The binder covers a patch of a MoaD/ThiS family protein from Actinomycetes where short helical stretches meet several loops. This surface offers tyrosine and proline rings to pack against, alongside charged and polar side chains. The binder is a helical miniprotein of 90 residues.

Target sequence: MPHLIVPGSWHNVTSGKVRSELPAANLRELLDTFVRSHPEAGYRLYSPAGELLPYHLFLVDGEQVPRTTPADDVELAPGSRVEIIAPLAGG

Starting binder: MNELLEIYLEHVRHLRKGFAEGRLSPANLAEILDEIAAFLIQSVVAPGEATREEWRRYFRELREQAEKGPPEFKRILERFIRRVEEAVSQ

This is the structural model for those sequences.
């Protein structure tokens, strides 16, 4: 199963669980599965229309997903490592 | 109005409704707004991507959302507004 790593600042959403193993074939499915388990994450990830908000970066196996690539086109292999990178307030 | 400002004005409306309906905690609301503020400062303020008039309109719209929300939503959103306003003024 792919692994999802969320920002440490999301501790209120995940009850401190930074890493999850989730069944998914692509990035969109991974994020949808995560939000089903952690509904408040939907407010961080998706617009009300269900589109990804632009302020996160996604790394798949250490490589940044281009913002122009639809999330359902980002294929995941068994054991893929997906990281969500949030903007960091400097202060 | 700048496209990112439009997106995050609409998202503030979404956050207000979720907060009022008990689907979004104060702590999560504050963290989301902190992340949005950091993003807008880096992506809109620093590169100068929005005009003074666009910012003035954005802050007016945000204050309208603050007045529509419960008192705790208003307090948290007003902190977000002040942070972004301060960055714009520099």
């Amino acid at each position: 199963m792919p692994h999802l790593i969320v920002p440490g600042s999301w501790h209120n959403v995940t009850s401190g669980k930074v890493r999850s193993e989730l069944p998914a074939a692509n990035l969109r499915e991974l994020l949808d599965t995560f939000v089903r388990s952690h509904p408040e994450a939907g407010y961080r990830l998706y617009s009300p229309a269900g589109e990804l908000l632009p302020y996160h970066l996604f790394l798949v196996d250490g490589e940044q997903v281009p913002r122009t690539t639809p999330a359902d086109d980002v294929e995941l292999a068994p054991g893929s490592r997906v990281e969500i990178i949030a903007p960091l307030a400097g202060g | 109005m700048n496209e990112l400002l439009e997106i995050y004005l609409e998202h503030v409306r979404h956050l207000r409704k979720g907060f009022a309906e008990g689907r979004l905690s104060p702590a999560n609301l504050a963290e989301i707004l902190d992340e949005i503020a950091a993003f807008l400062i880096q992506s809109v303020v620093a590169p100068g991507e929005a005009t003074r008039e666009e910012w003035r309109r954005y802050f007016r719209e945000l204050r309208e959302q603050a007045e529509k929300g419960p008192p705790e939503f208003k307090r948290i959103l007003e902190r977000f507004i002040r942070r972004v306003e301060e960055a714009v003024s520099q």

Every structure and binding outcome here comes from computation, not experiment.

At the start, binder helix 1 lies along target Y43, P48, L53, P54 and Y55, and the following loop also meets Y43. Helix 2 runs from target E40 and R44 toward P87. Each step makes one or more replacements in the template, the best design so far.

## Step 1: Y8F

Grafting Y8F onto the starting binder improves its predicted grip on the target. In helix 1, Y8 rests against target P54 and Y55, whereas F8 only grazes Y55. Shedding the hydroxyl may suit this ring-lined surface, but the contacts do not explain the gain. Y8F enters the template.

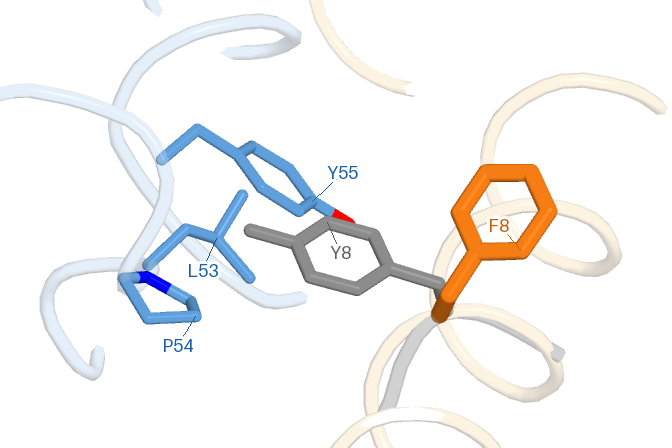
Y8F beside target L53, P54 and Y55, with the old side chain gray, the new one orange and target residues blue. Here and below, any dashes link polar atoms that lie close in one sampled model; the discussion ignores those that don't recur across predictions.

## Step 2: E31D

With E31D, the modelled complex stays about as strong as before. The shorter acid in helix 2 keeps the hydrogen bond to target N12 and the salt bridge to R44, which may be what matters. Packing on N12 goes, as does a backbone hydrogen bond from binder S25 to target E40. The template keeps E31.

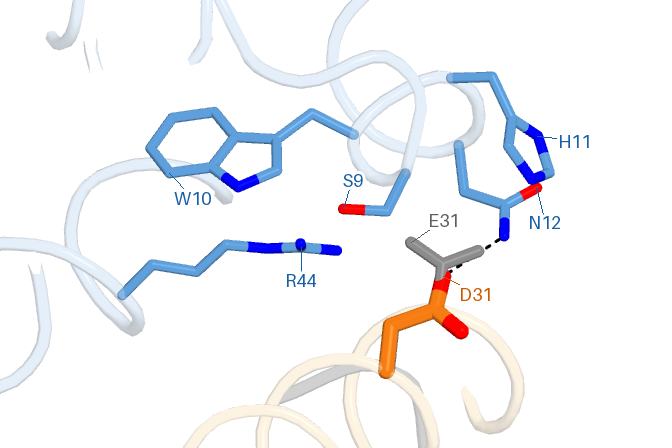
E31D with target S9, W10, H11, N12 and R44.

## Step 3: L24K/S25Y/I41L

Set against the template, the L24K/S25Y/I41L variant is predicted to bind far more weakly. In the template's loop, L24 leans on target Y43 and the S25 backbone bonds to target E40, while I41 in helix 2 has no lasting partner. The variant cannot be placed reliably and is dropped. Putting a charge in place of L24 is one possible cause.

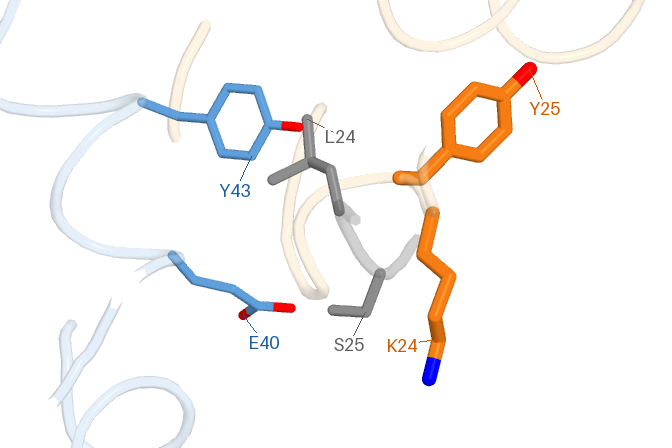
L24K and S25Y with target E40 and Y43.

## Step 4: L24A/I32R/F39V

If the binder is given L24A/I32R/F39V, it is expected to bind far worse. Binder L24 and I32 cover target Y43, I32 also meets R44, and binder F39 sits against target P54, Y55 and P87. No dependable arrangement emerges afterward. Lost nonpolar bulk and an arginine near target R44 could both contribute. The template stands.

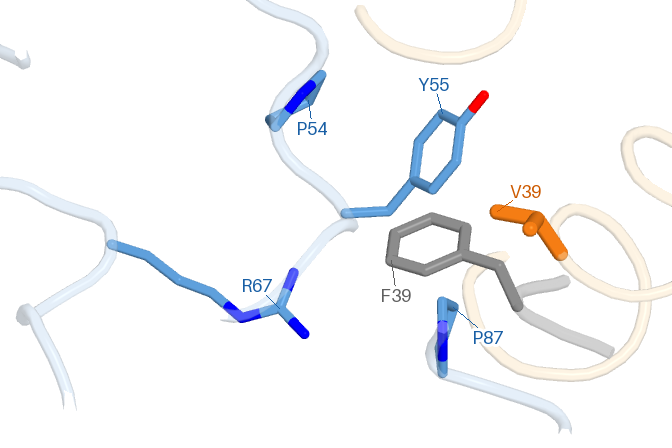
F39V with target P54, Y55, R67 and P87.

## Step 5: L24F/E35Q/I36T

The modelled interaction of the L24F/E35Q/I36T variant loses strength against the template. Binder F24 keeps target Y43 and adds E40. In helix 2, neutral Q35 still bonds to target H56 but gives up the W10 hydrogen bond and R44 salt bridge, while T36 scarcely reaches target Y55, which I36 covers. Binder R23, S25 and A38 also lose contacts, so the cost may be shared. None of the replacements is kept.

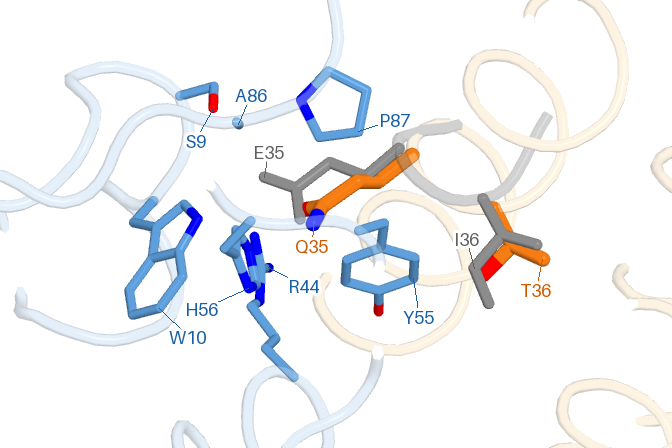
E35Q and I36T with target S9, W10, R44, Y55, H56, A86 and P87.

## Step 6: L4E

Predicted affinity following L4E turns out essentially unchanged. Near the start of helix 1, L4 touches target P54, while glutamate finds no stable partner. This peripheral contact seems dispensable, but without a gain L4 stays.

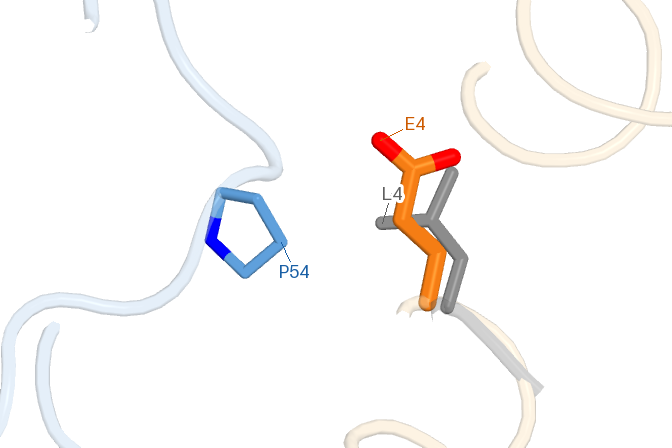
L4E with target P54.

## Step 7: F39V

Grafting F39V alone onto the template greatly loosens its predicted grip. Valine still meets target Y55 and P87 but no longer reaches P54, and binder L4 loses P54 too. The broad phenylalanine ring appears to span these target rings in a way that a small branched side chain cannot. F39 remains.

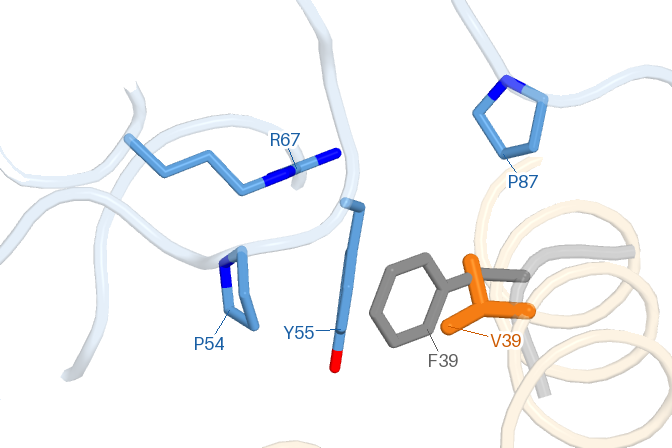
F39V with target P54, Y55, R67 and P87.

## Step 8: H14E/N28F/E35S

Owing to H14E/N28F/E35S, the computed complex weakens sharply. In the template, H14 lies against target Y43 and P48, N28 bonds to target E40 and R44, and E35 engages target W10, H56 and R44. The variant has no trustworthy placement and is discarded. Stripping polar partners from R44 is a plausible cause, though no replacement is isolated.

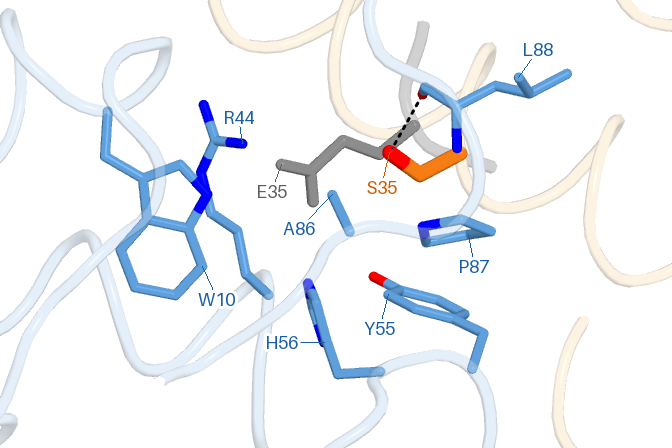
E35S with target W10, R44, Y55, H56, A86, P87 and L88.

## Step 9: H11W/L24N/N28R

Compared with the template, H11W/L24N/N28R is predicted to bind much more weakly. Binder H11 bonds to the target's Y43 backbone and to Y55, and nestles against L53. The variant's position is uncertain, so explanations are tentative: tryptophan may crowd that site, N24 offers target Y43 less nonpolar surface, and R28 may repel target R44. The template is unchanged.

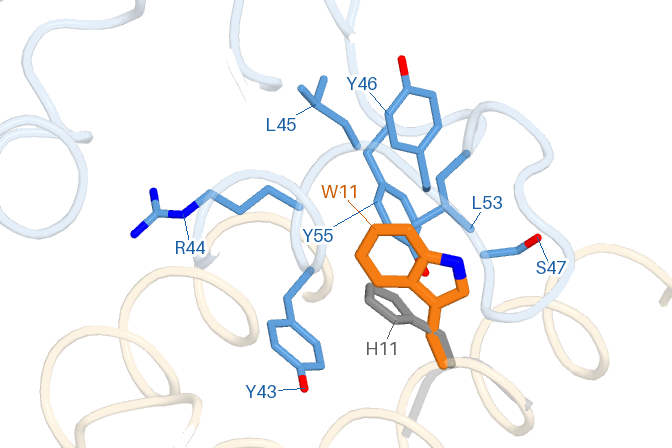
H11W, with the variant overlaid on the earlier design's pose, beside target Y43, R44, L45, Y46, S47, L53 and Y55.

## Step 10: R23K/E49L/P70S

Given R23K/E49L/P70S, the binder is expected to bind better. All three positions lie in loops. R23 hydrogen-bonds to target Y43, whereas K23 packs against it. Positions 49 and 70 make no persistent target contact before or after, so any effect there is presumably indirect. The credit cannot be divided, and all three join the template.

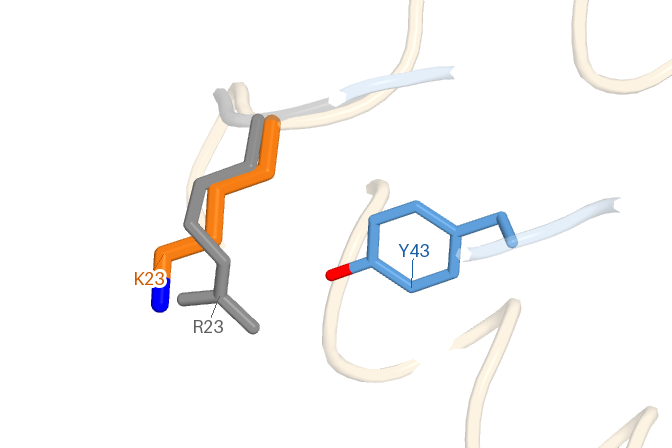
R23K with target Y43.

## Step 11: F8D/E10L/F39Q

The interaction made by F8D/E10L/F39Q loses predicted strength. F8, which in this template rests on target P54 and Y55, becomes an aspartate bonded to Y55, and binder position 10 loses a faint touch on target P48. Q39 keeps target Y55 and P87 and bonds to the P54 backbone. The new hydrogen bonds apparently do not repay the loss of aromatic packing, and the variant is set aside.

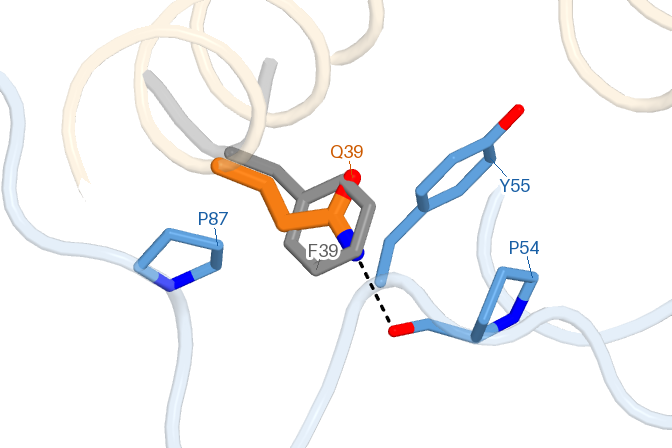
F39Q with target P54, Y55 and P87.

## Step 12: L15M/I32T/E54D

Computed affinity following L15M/I32T/E54D turns out higher. In helix 1, M15 preserves leucine's contact with target Y43. T32 gives up Y43 but stays against target R44 and adds a hydrogen bond to it. Binder position 54, in helix 3, has no steady contact either way.

Elsewhere, binder H11 now packs against target Y43, and binder E31 against target N12. A hydroxyl beside R44 is an attractive explanation, though it is not tested alone. All three replacements are carried forward.

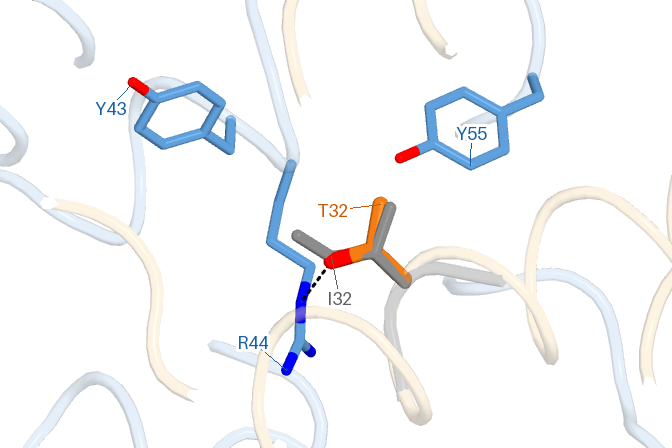
I32T with target Y43, R44 and Y55.

## Step 13: E31D

Grafting E31D onto this newer template leaves its predicted grip about the same. Aspartate again retains the hydrogen bond to target N12 and the salt bridge to R44, though it no longer packs against N12 and binder F39 slips off target P54. Either acid seems to serve, and E31 stays.

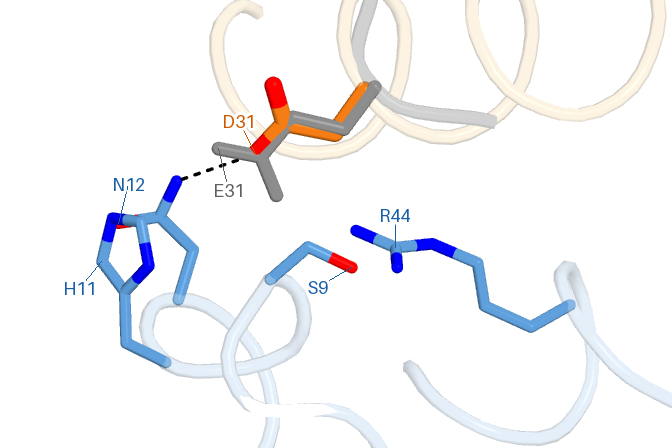
E31D with target S9, H11, N12 and R44.

## Step 14: L4Y

With L4Y, the modelled complex holds much as before. Tyrosine lies against target P54 just as leucine does. Together with L4E, this suggests that the position tolerates quite different side chains. The template keeps L4.

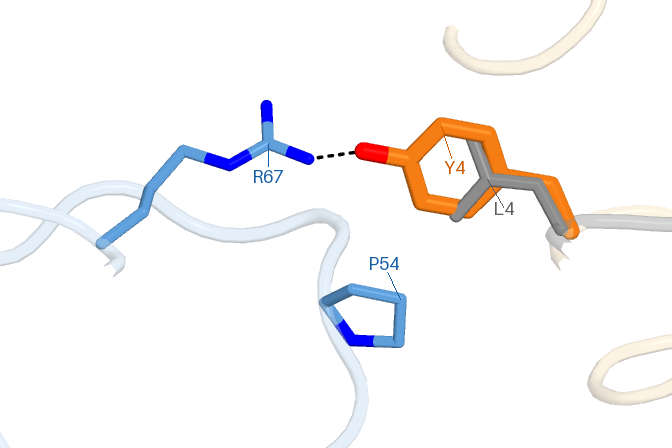
L4Y with target P54 and R67.

## Step 15: H14V

Next to the template, the H14V variant is predicted to bind more weakly. Valine retains histidine's partners, target Y43 and P48, but binder K23 loses Y43 and binder F39 loses target P54. Exchanging a flat ring for a branched side chain may shift how the binder sits. H14 is retained.

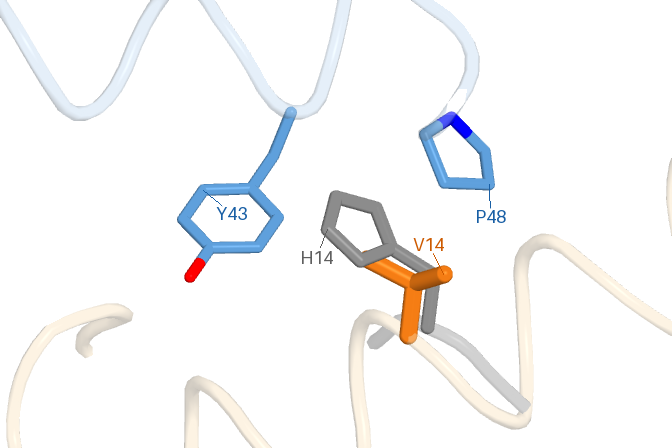
H14V with target Y43 and P48.

## Step 16: K23H

If the binder receives K23H, it is expected to bind worse. Lysine lies along target Y43, while histidine only brushes Y43 and E40. Binder H11 trades packing on Y43 for packing and a hydrogen bond with target Y55, and binder I7 and F8 lose target P54. A long, flexible side chain may fit this loop better, and K23 stays.

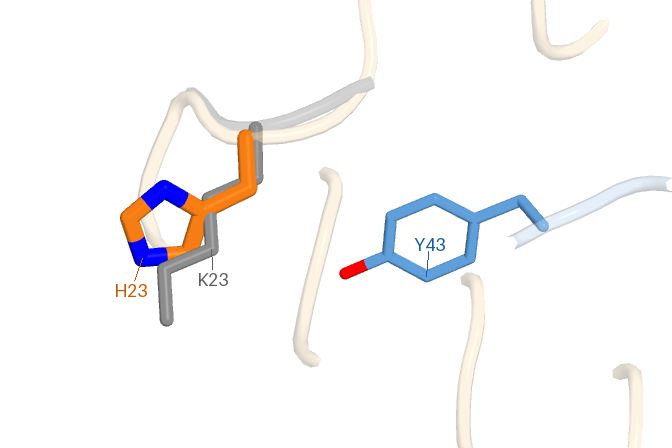
K23H with target Y43.

## Step 17: L4E/M15V/E31A

The computed interaction of L4E/M15V/E31A falls below the template's. E4 only skims target P54, V15 still meets target Y43, and binder L24 gains target E40. A31 loses the hydrogen bond to target N12 and the salt bridge to R44. Since L4E alone is neutral on an earlier template, suspicion falls on the missing acid at 31 or the smaller V15. Nothing is carried forward.

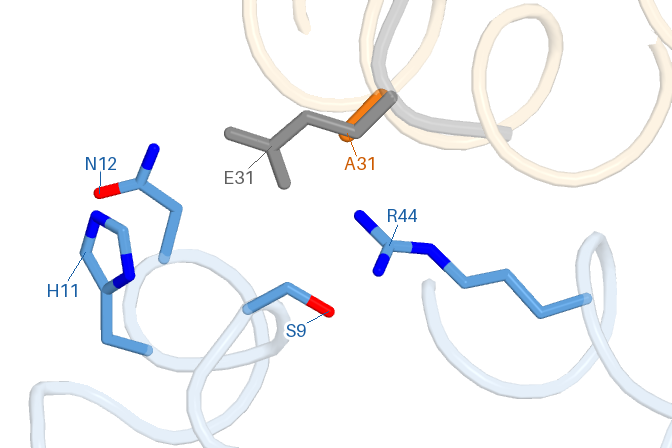
E31A with target S9, H11, N12 and R44.

## Step 18: N28Y

Predicted affinity after N28Y comes out lower. Early in helix 2, N28 bonds to target R44 and to both the backbone and side chain of E40. Tyrosine adds packing against target V13 and R44 but loses the bond to the E40 side chain. A compact polar fit may matter more here than added surface, and N28 remains.

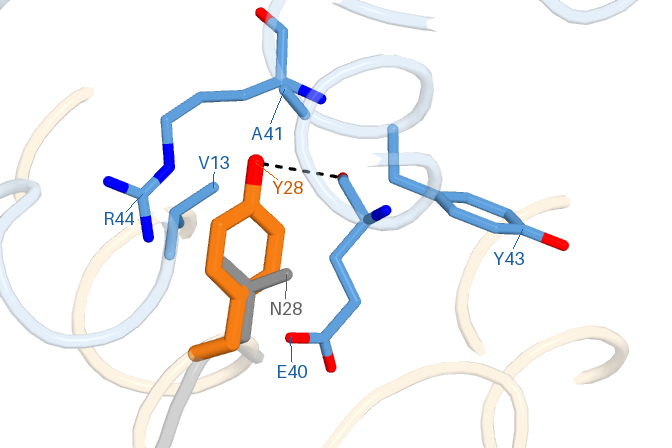
N28Y with target V13, E40, A41, Y43 and R44.

## Step 19: H11S/L24P/F39V

Grafting H11S/L24P/F39V onto the template severely loosens its predicted grip. Binder H11 and L24 normally hold target Y43, and F39 spans target P54, Y55 and P87. The variant settles into no credible arrangement and is dropped. F39V is already very costly alone, and a short serine and a loop-constraining proline may add to the damage.

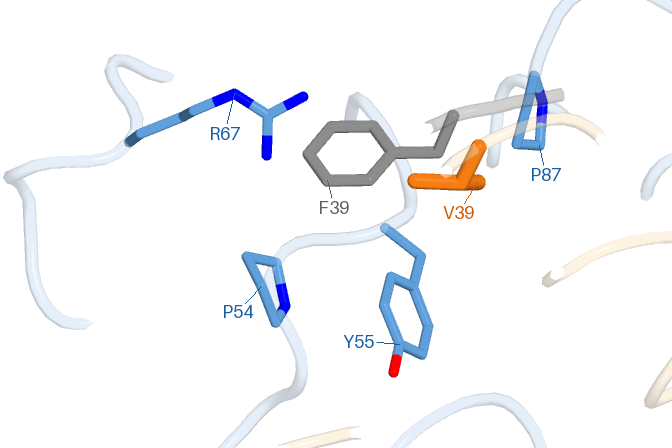
F39V with target P54, Y55, R67 and P87.

## The resulting design

The best design is the template from step 12, carrying Y8F/L15M/R23K/I32T/E49L/E54D/P70S. It is predicted to bind far better than the starting binder, and its interface is modelled with confidence.

Final binder: MNELLEIFLEHVRHMRKGFAEGKLSPANLAETLDEIAAFLIQSVVAPGLATREDWRRYFRELREQAEKGSPEFKRILERFIRRVEEAVSQ

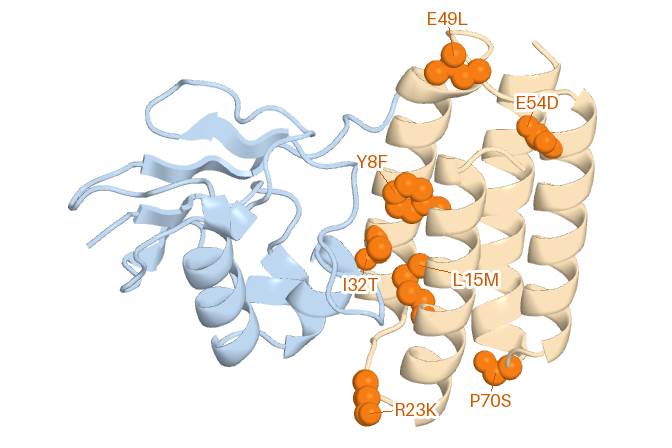
The whole final complex, with the target pale blue, the binder pale orange and side chains that differ from the start as orange spheres.

## What this target wants

Over target P54, Y55 and P87, the predictions favor nonpolar packing from binder F8, I36 and especially F39. Around target Y43, they favor histidines at binder positions 11 and 14, methionine or leucine at 15, and a long side chain such as lysine at 23. L24 is best kept, although it is only ever replaced alongside other residues.

Around target R44, the favored chemistry is polar: a compact N28 that also bonds to target E40, either acid at 31 to reach target N12, threonine at 32, and E35 linking target W10, R44 and H56. Binder position 4 is permissive.

The predictions argue against valine at 39 or 14, histidine at 23 and tyrosine at 28. Combined replacements also caution against removing the acids at 31 and 35, placing arginine near target R44, or trading the phenylalanines at 8 and 39 for small or flexible polar side chains.